The target is the putative septation protein SpoVG from Exiguobacterium sibiricum.

Target sequence: MNVTDVKIRRVVAEGRMKALASITLDHEFVVHDLRVIEGNSGLFVAMPSKRTQEGIFRDVAHPINALMRKKVEDSVLEAYAIREENGEASELELAALEATDPS

Starting antibody Fv, with heavy (HC) and light (LC) chains each numbered sequentially: VH: QVQLVQSGAEVKKPGASVKVSCKASGYISTFLFMHWVRQAPGQGLEWMGRILPVFGTAKYAPRLQDRVTMTRDTSTSTVYMELSSLRSEDTAVYYCARPAGRFGRGDIGIKYWGQGTTVTVSS VL: DVVMTQSPLSLPVTLGQPASISCKSSQSVLDSDGNNILNWFQQRPGQSPRRLIYKASNRSSGVPDRFSGSGSGTDFTLKISRVEAEDVGVYYCMQSNIFSSTFGQGTRLEIK

Structure prediction before any mutation:
Amino acid sequence: MNVTDVKIRRVVAEGRMKALASITLDHEFVVHDLRVIEGNSGLFVAMPSKRTQEGIFRDVAHPINALMRKKVEDSVLEAYAIREENGEASELELAALEATDPS
Amino acid sequence: QVQLVQSGAEVKKPGASVKVSCKASGYISTFLFMHWVRQAPGQGLEWMGRILPVFGTAKYAPRLQDRVTMTRDTSTSTVYMELSSLRSEDTAVYYCARPAGRFGRGDIGIKYWGQGTTVTVSS
Amino acid sequence: DVVMTQSPLSLPVTLGQPASISCKSSQSVLDSDGNNILNWFQQRPGQSPRRLIYKASNRSSGVPDRFSGSGSGTDFTLKISRVEAEDVGVYYCMQSNIFSSTFGQGTRLEIK
Repeated sequence: MNVTDVKIRRVVAEGRMKALASITLDHEFVVHDLRVIEGNSGLFVAMPSKRTQEGIFRDVAHPINALMRKKVEDSVLEAYAIREENGEASELELAALEATDPS
Repeated sequence: QVQLVQSGAEVKKPGASVKVSCKASGYISTFLFMHWVRQAPGQGLEWMGRILPVFGTAKYAPRLQDRVTMTRDTSTSTVYMELSSLRSEDTAVYYCARPAGRFGRGDIGIKYWGQGTTVTVSS
Repeated sequence: DVVMTQSPLSLPVTLGQPASISCKSSQSVLDSDGNNILNWFQQRPGQSPRRLIYKASNRSSGVPDRFSGSGSGTDFTLKISRVEAEDVGVYYCMQSNIFSSTFGQGTRLEIK
């Protein structure tokens, strides 16, 4: 299973959460609400989650093995880095307008 | 496997600056912090700051923030620490260090250390 | 800054006997995920530091099982079940939960 597209939906300048992302798997399945987080050791990707009635967060979708987690994290973090380092060559203004597909 | 190789020993006069390099080899993640830690002769370890290589953004220990600058060159997998306005009390071994892993999840804290760079500040 | 206080600062030990080193933090090092962001390092004479323990109680790969870590929140302990000659050196705790990362003062372990 491969990550075939990554969209950085929103970039946040302040706090631990740096970006909101979506991934497409095998050109066929989309997962929303992945988050780029600055932790104590560096950047990582948190999976979409929701709060249970007990107040515990549970992932709605997640990789079930280390290889797939690596693929997801590599893809999302690389896309985030490109977005933040590249100038307007990637048409960042159009990326802001691509919020046309809210969940 | 990760190895951190630092530049050689330096002798400086008070008031000068020193720039120490740290080159990473093996699997390198630009998404993990690189830390700088120093140790004066006979003293303990002092954390100086950290840099996030992917963006070159750094944060420094408050005691040193006016004199320390950390930079990086991602094309050579190298980070730099520059300390200005040197004093005799800056005589120390300077280490670069980083966490394990590829990303900031899971393995928290420093694991890999460079060999150290001796900086001597003498009048 | 979070102050990390080690005791004792000097620890002479008879070869083959146990050793125990305390590390206390001025603030909790427990992160929002329930992990204690506390490391233990060994520095042998003339060498770079070596990580022994991460997340308070997890032994790093290649570290002998005579080393163990315990504690949570603010109070942490490194234990060596049987001290060997190669264990001579200085031991540091370090927290990374709260900026800026800080080390304890170090505990010098010596063979009597």

Every structure and change in binding described here is predicted, not measured.

The first variant has methionine in place of LC Ser96 and is far inferior to the starting design by the score. The serine only grazes target Asn40, and with methionine no reliable complex emerges. There may be too little room for a longer side chain, though the contacts don't establish that.

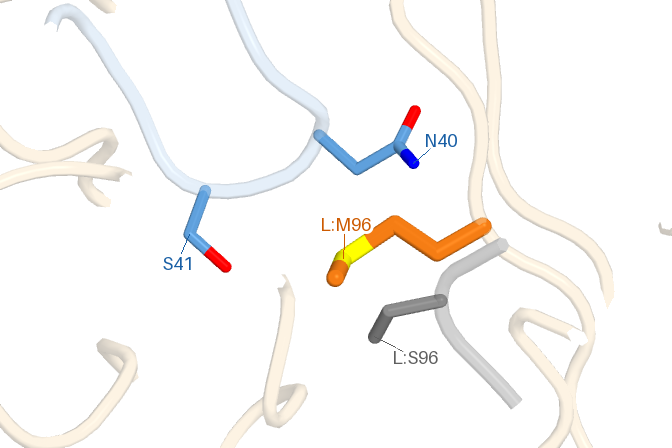
Methionine in place of LC Ser96 near target Asn40 and Ser41, with the old side chain gray, the new one orange and target residues blue. Here and below, any dashes link polar atoms that lie close in one sampled model; only those that persist from model to model count as bonds in the text.

Valine in place of HC Gly104 is expected to reduce affinity relative to the starting design. The glycine makes a backbone-to-backbone hydrogen bond with target Leu43, while the valine variant cannot be placed with confidence. A branched side chain may crowd this stretch of CDR-H3.

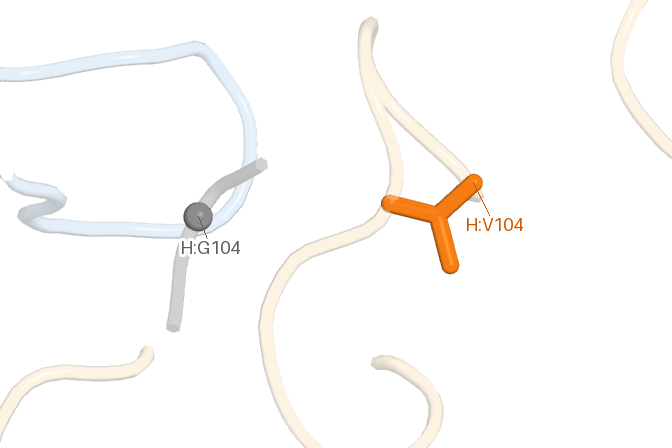
Valine in place of HC Gly104, with the old binder laid onto the new pose and no target residue close enough to draw.

With proline in place of HC Arg105, the design is inferior to the start by the score. The arginine lies against target Phe44, hydrogen bonds to the backbone of Val45 and forms a salt bridge with Glu73, despite the like charge of target Arg69 nearby. Proline can supply neither polar interaction and restricts the backbone, which may be why its pose is uncertain.

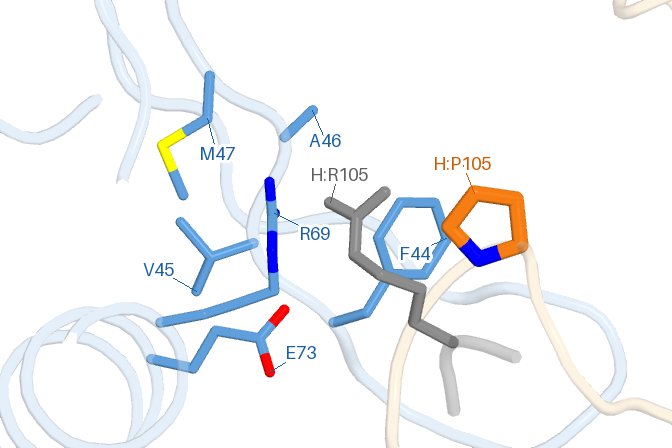
Proline in place of HC Arg105, with target residues including Phe44, Val45, Arg69 and Glu73.

Arginine in place of HC Val54 is expected to reduce affinity greatly. The valine lightly touches target Leu43 and Ala81, and the variant has no dependable binding mode. A long, charged side chain plausibly fits poorly beside those nonpolar residues.

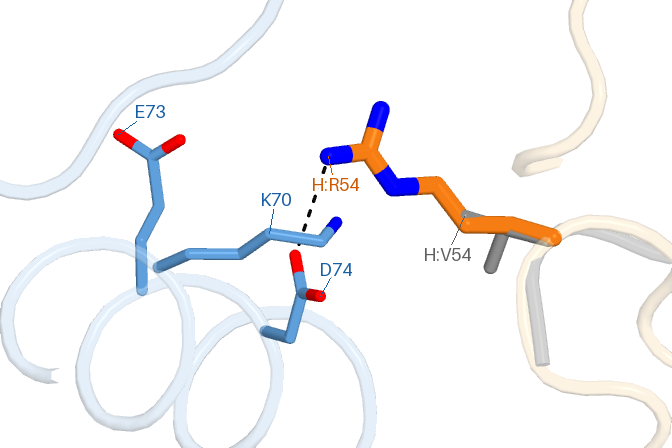
Arginine in place of HC Val54, with the old binder overlaid on the new pose and target Lys70, Glu73 and Asp74 drawn.

Putting arginine in place of LC Asn97 leaves predicted affinity about the same, so the starting design stays. The asparagine brushes target Asn40, whereas the arginine sits near the like-charged target Arg16. HC Asp107 gains contacts with target Gly39 and Asn40 while HC Phe31 loses target Ala81, so gains and losses may cancel.

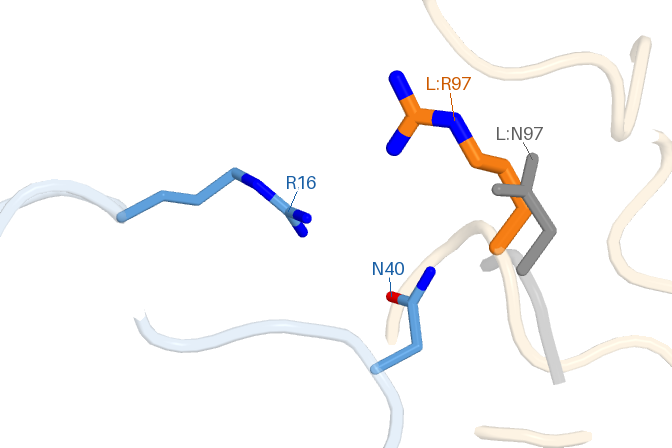
Arginine in place of LC Asn97, with target Arg16 and Asn40.

Glutamine in place of HC Phe103 is about level with the start by the score and is not kept. The ring rests on target Phe44, Glu73, Asp74 and Leu77, while the glutamine hardly reaches target Ala66. HC Arg102 may compensate: it leaves target Lys70 and Asp74 to pack against Phe44 and hydrogen bond to the backbone of Gly42 and Leu43.

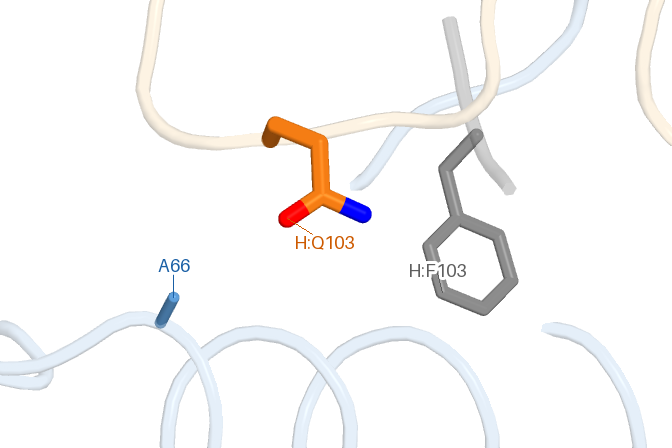
Glutamine in place of HC Phe103 near target Ala66, with the old binder superimposed on the new pose.

Tyrosine in place of HC Phe33 is expected to enhance affinity, and this becomes the best design so far. The ring keeps its packing against target Glu38, Asn40, Ser41 and Gly42, and the backbone hydrogen bond to Ser41 survives. The added hydroxyl allows a hydrogen bond to target Glu38, which likely explains the gain even though HC Phe31 loses touch with target Ala81.

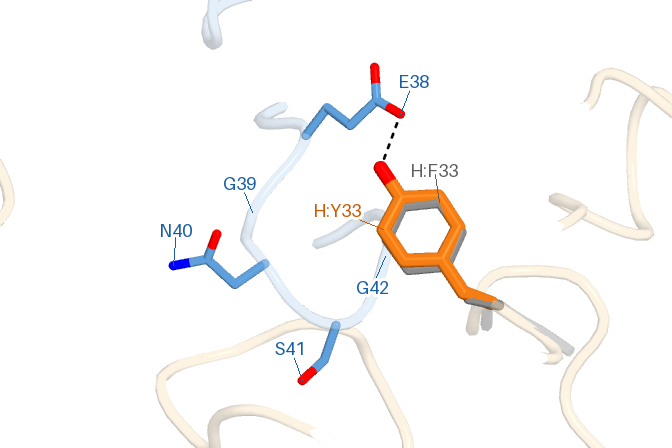
Tyrosine in place of HC Phe33, with target Glu38 through Gly42.

On that new background, lysine in place of HC Arg102 makes little difference to the score and is dropped. Both residues form a salt bridge with target Asp74 and sit near the positive target Lys70. The lysine gives up the packing against Lys70, apparently at little cost.

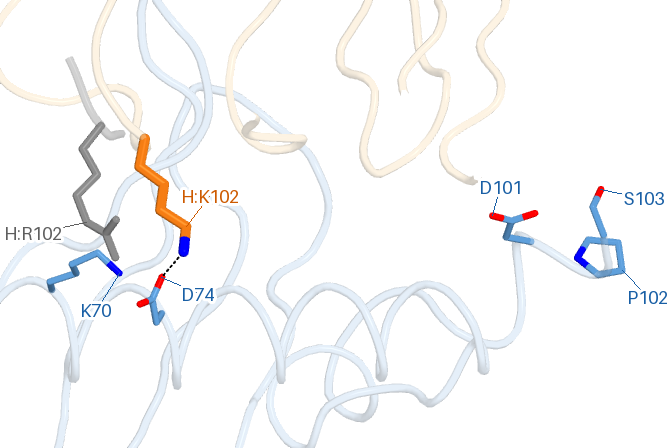
Lysine in place of HC Arg102, with target residues including Lys70 and Asp74.

Predicted affinity hardly moves with lysine in place of HC Ile28, and the isoleucine stays. Neither residue makes steady contact with the target, which fits that indifference.

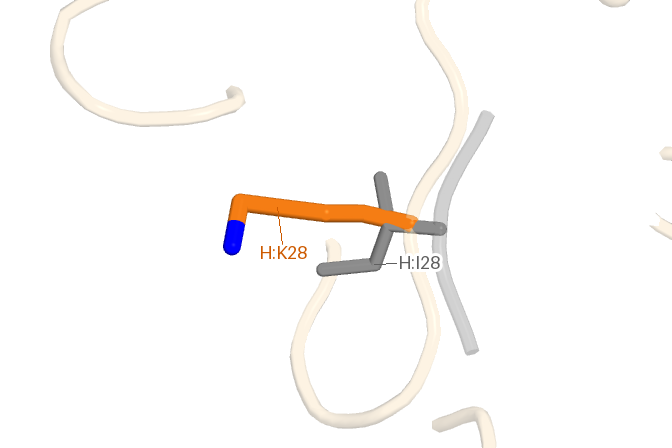
Lysine in place of HC Ile28, with no target residue near enough to show.

Serine in place of HC Ile108 is slightly superior by the score and joins HC Tyr33 in the best design so far. The isoleucine skims target Asn40 and Ser41, and the serine skims only Ser41. A small polar residue may suit this polar loop better, but no new contact accounts for the gain.

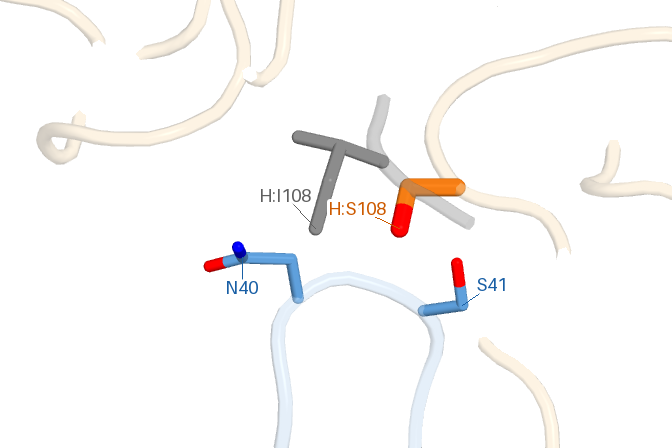
Serine in place of HC Ile108, with target Asn40 and Ser41.

The variant with serine in place of HC Asp107 is probably inferior by the score, so the aspartate is retained. Its backbone hydrogen bond to target Ser41 fades to a marginal contact with serine. HC Gly104 gains a backbone hydrogen bond with target Gly42, which may not make up the loss.

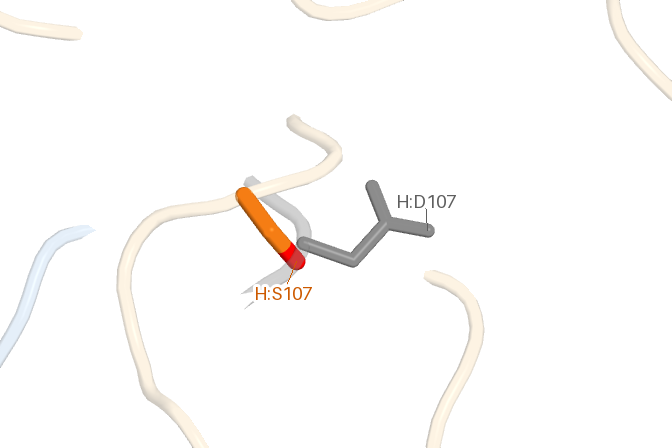
Serine in place of HC Asp107, with no target residue within drawing range.

Lysine in place of HC Leu52 is expected to reduce affinity sharply. The leucine packs against target Leu43, and the lysine variant yields no trustworthy pose. The likely problem is bringing a charge into a hydrophobic contact, where it would have to shed water.

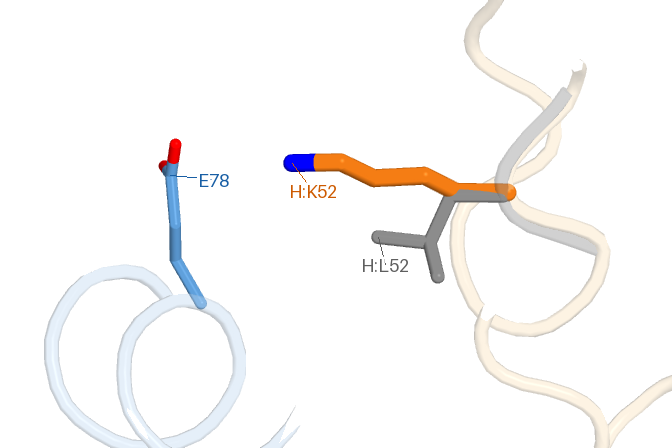
Lysine in place of HC Leu52, with the old binder laid over the new pose and target Glu78 drawn.

Glutamine in place of HC Gly109 scores about the same as the best design so far and is not adopted. The glycine just reaches target Ser41, and the glutamine only brushes Asn40 and Ser41. Elsewhere there seems to be an even trade: HC Tyr27 picks up target Lys70 and Asp74, while HC Phe103 lets go of target Glu73, Asp74 and Leu77.

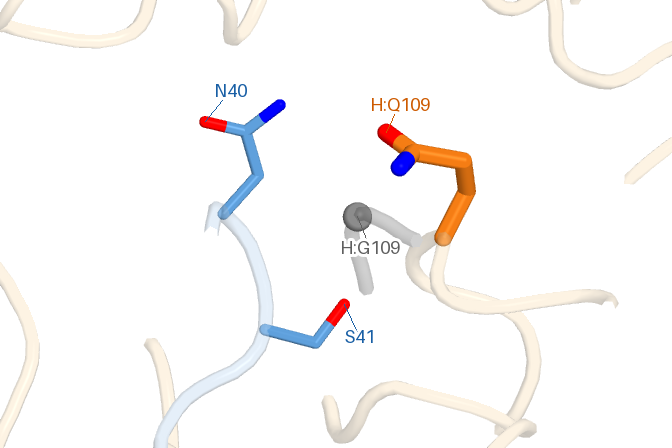
Glutamine in place of HC Gly109, with target Asn40 and Ser41.

With serine in place of HC Gly104, no real change in affinity is expected, and glycine remains. In this background the glycine only grazes target Phe44, while the serine packs against it. Set beside the earlier valine, this suggests room for a small side chain but perhaps not a branched one, although the backgrounds differ.

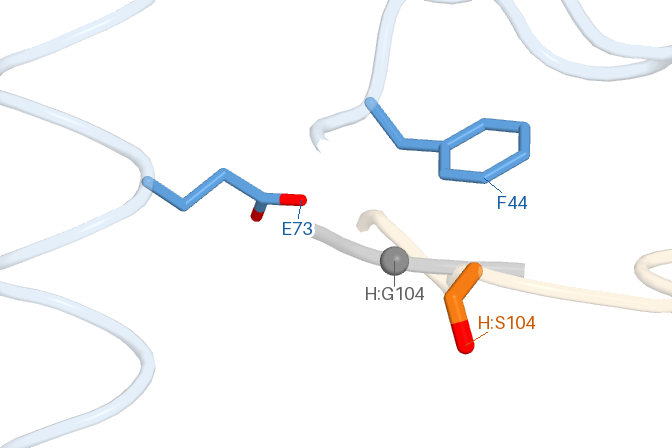
Serine in place of HC Gly104, with target Phe44 and Glu73.

Threonine in place of HC Phe31 is far inferior to the best design so far by the score. It preserves the backbone hydrogen bond with target Leu43 and still touches Leu43 and Leu77, but no longer reaches Glu78 or Ala81. HC Phe55 and HC Phe103 also lose contacts with that target helix. The large ring probably fills the space between strand and helix in a way threonine cannot.

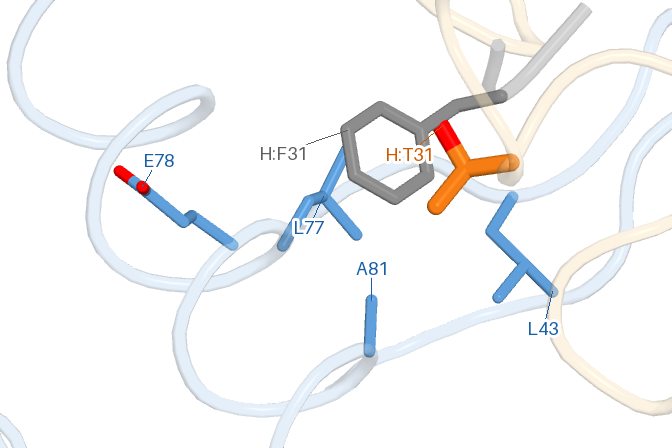
Threonine in place of HC Phe31, with target Leu43, Leu77, Glu78 and Ala81.

Isoleucine in place of HC Arg105 is expected to reduce affinity. Both residues lie against target Phe44, so the direct contacts don't explain the drop. However, HC Arg102 loses its packing against target Lys70, and HC Phe103 loses target Asp74 and Leu77. Together with the proline result, this suggests that arginine helps seat the whole loop.

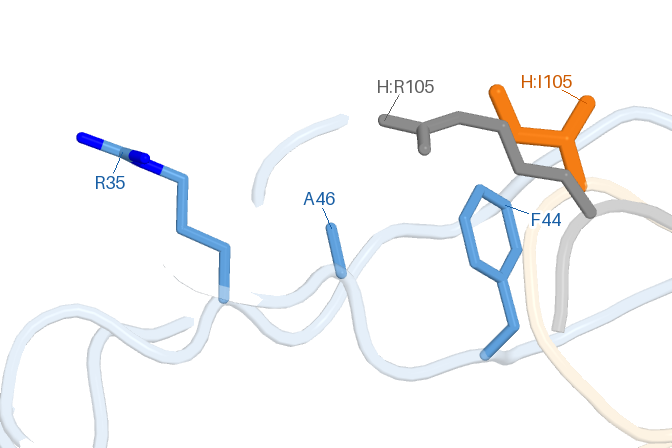
Isoleucine in place of HC Arg105, with target Arg35, Phe44 and Ala46.

Glycine in place of HC Ala100 is superior by the score and is carried into the best design so far. Neither residue has a steady target contact. Nearby changes even look unfavorable, since HC Arg102 loses its salt bridge with target Asp74 and HC Arg105 approaches target Arg69. Glycine may let CDR-H3 adopt an easier conformation, but the contacts leave the gain unexplained.

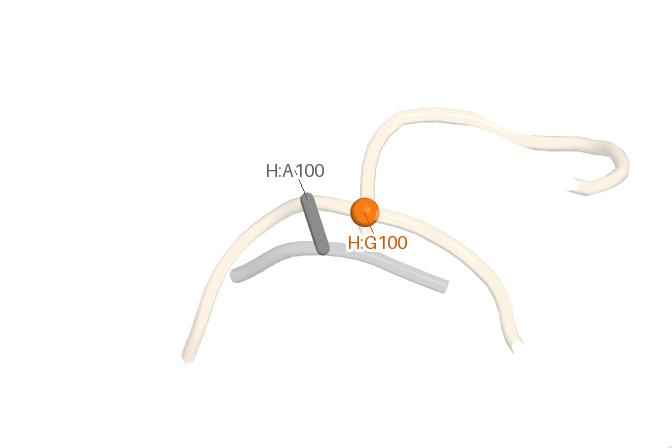
Glycine in place of HC Ala100, with no target residue close enough to appear.

Asparagine in place of HC Ser29 leaves predicted affinity essentially unchanged and is not kept. Neither side chain engages the target consistently. The salt bridge from HC Arg102 to target Asp74 returns without evident benefit, suggesting that it matters little.

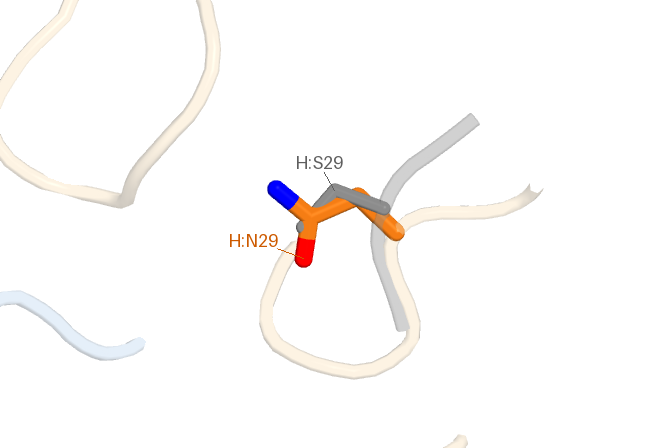
Asparagine in place of HC Ser29, with no target residue in range.

The overall best design combines tyrosine in place of HC Phe33, glycine in place of HC Ala100 and serine in place of HC Ile108. It is far superior to the start by the score, and its interface is predicted with moderate confidence.

Final sequence: VH: QVQLVQSGAEVKKPGASVKVSCKASGYISTFLYMHWVRQAPGQGLEWMGRILPVFGTAKYAPRLQDRVTMTRDTSTSTVYMELSSLRSEDTAVYYCARPGGRFGRGDSGIKYWGQGTTVTVSS VL: DVVMTQSPLSLPVTLGQPASISCKSSQSVLDSDGNNILNWFQQRPGQSPRRLIYKASNRSSGVPDRFSGSGSGTDFTLKISRVEAEDVGVYYCMQSNIFSSTFGQGTRLEIK

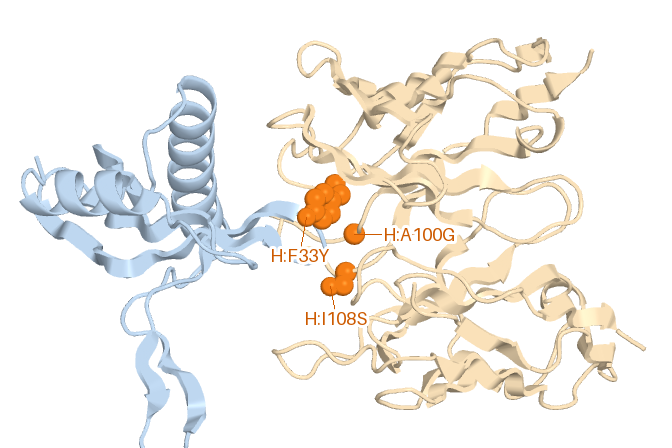
The whole final complex, with the target pale blue, the binder pale orange and the side chains that differ from the start as orange spheres.

The predictions favor a binder that meets target Leu43 and the neighboring helix with hydrophobic side chains. That means a large ring at HC 31, against target Leu43, Leu77 and Glu78, and nonpolar residues at HC 52 and 54. HC Phe55 covers target Tyr80, Ala81 and Glu84, though no variant tests it. Along target Glu38 to Gly42, they favor hydrogen bonding: tyrosine at HC 33 both packs and bonds to Glu38, and serine is slightly preferred at HC 108, whose backbone bonds to target Ser41 in the final model.

In CDR-H3, they favor glycine at HC 100, a small residue at HC 104, arginine at HC 105 against target Phe44, and probably aspartate at HC 107. HC 28, 29, 102, 103 and 109 and LC 97 each tolerate the one substitution tried. The changes to avoid, by these predictions, are positive charge at HC 52 or 54, shrinking HC Phe31, valine at HC 104, proline or isoleucine at HC 105, and a long side chain such as methionine at LC 96.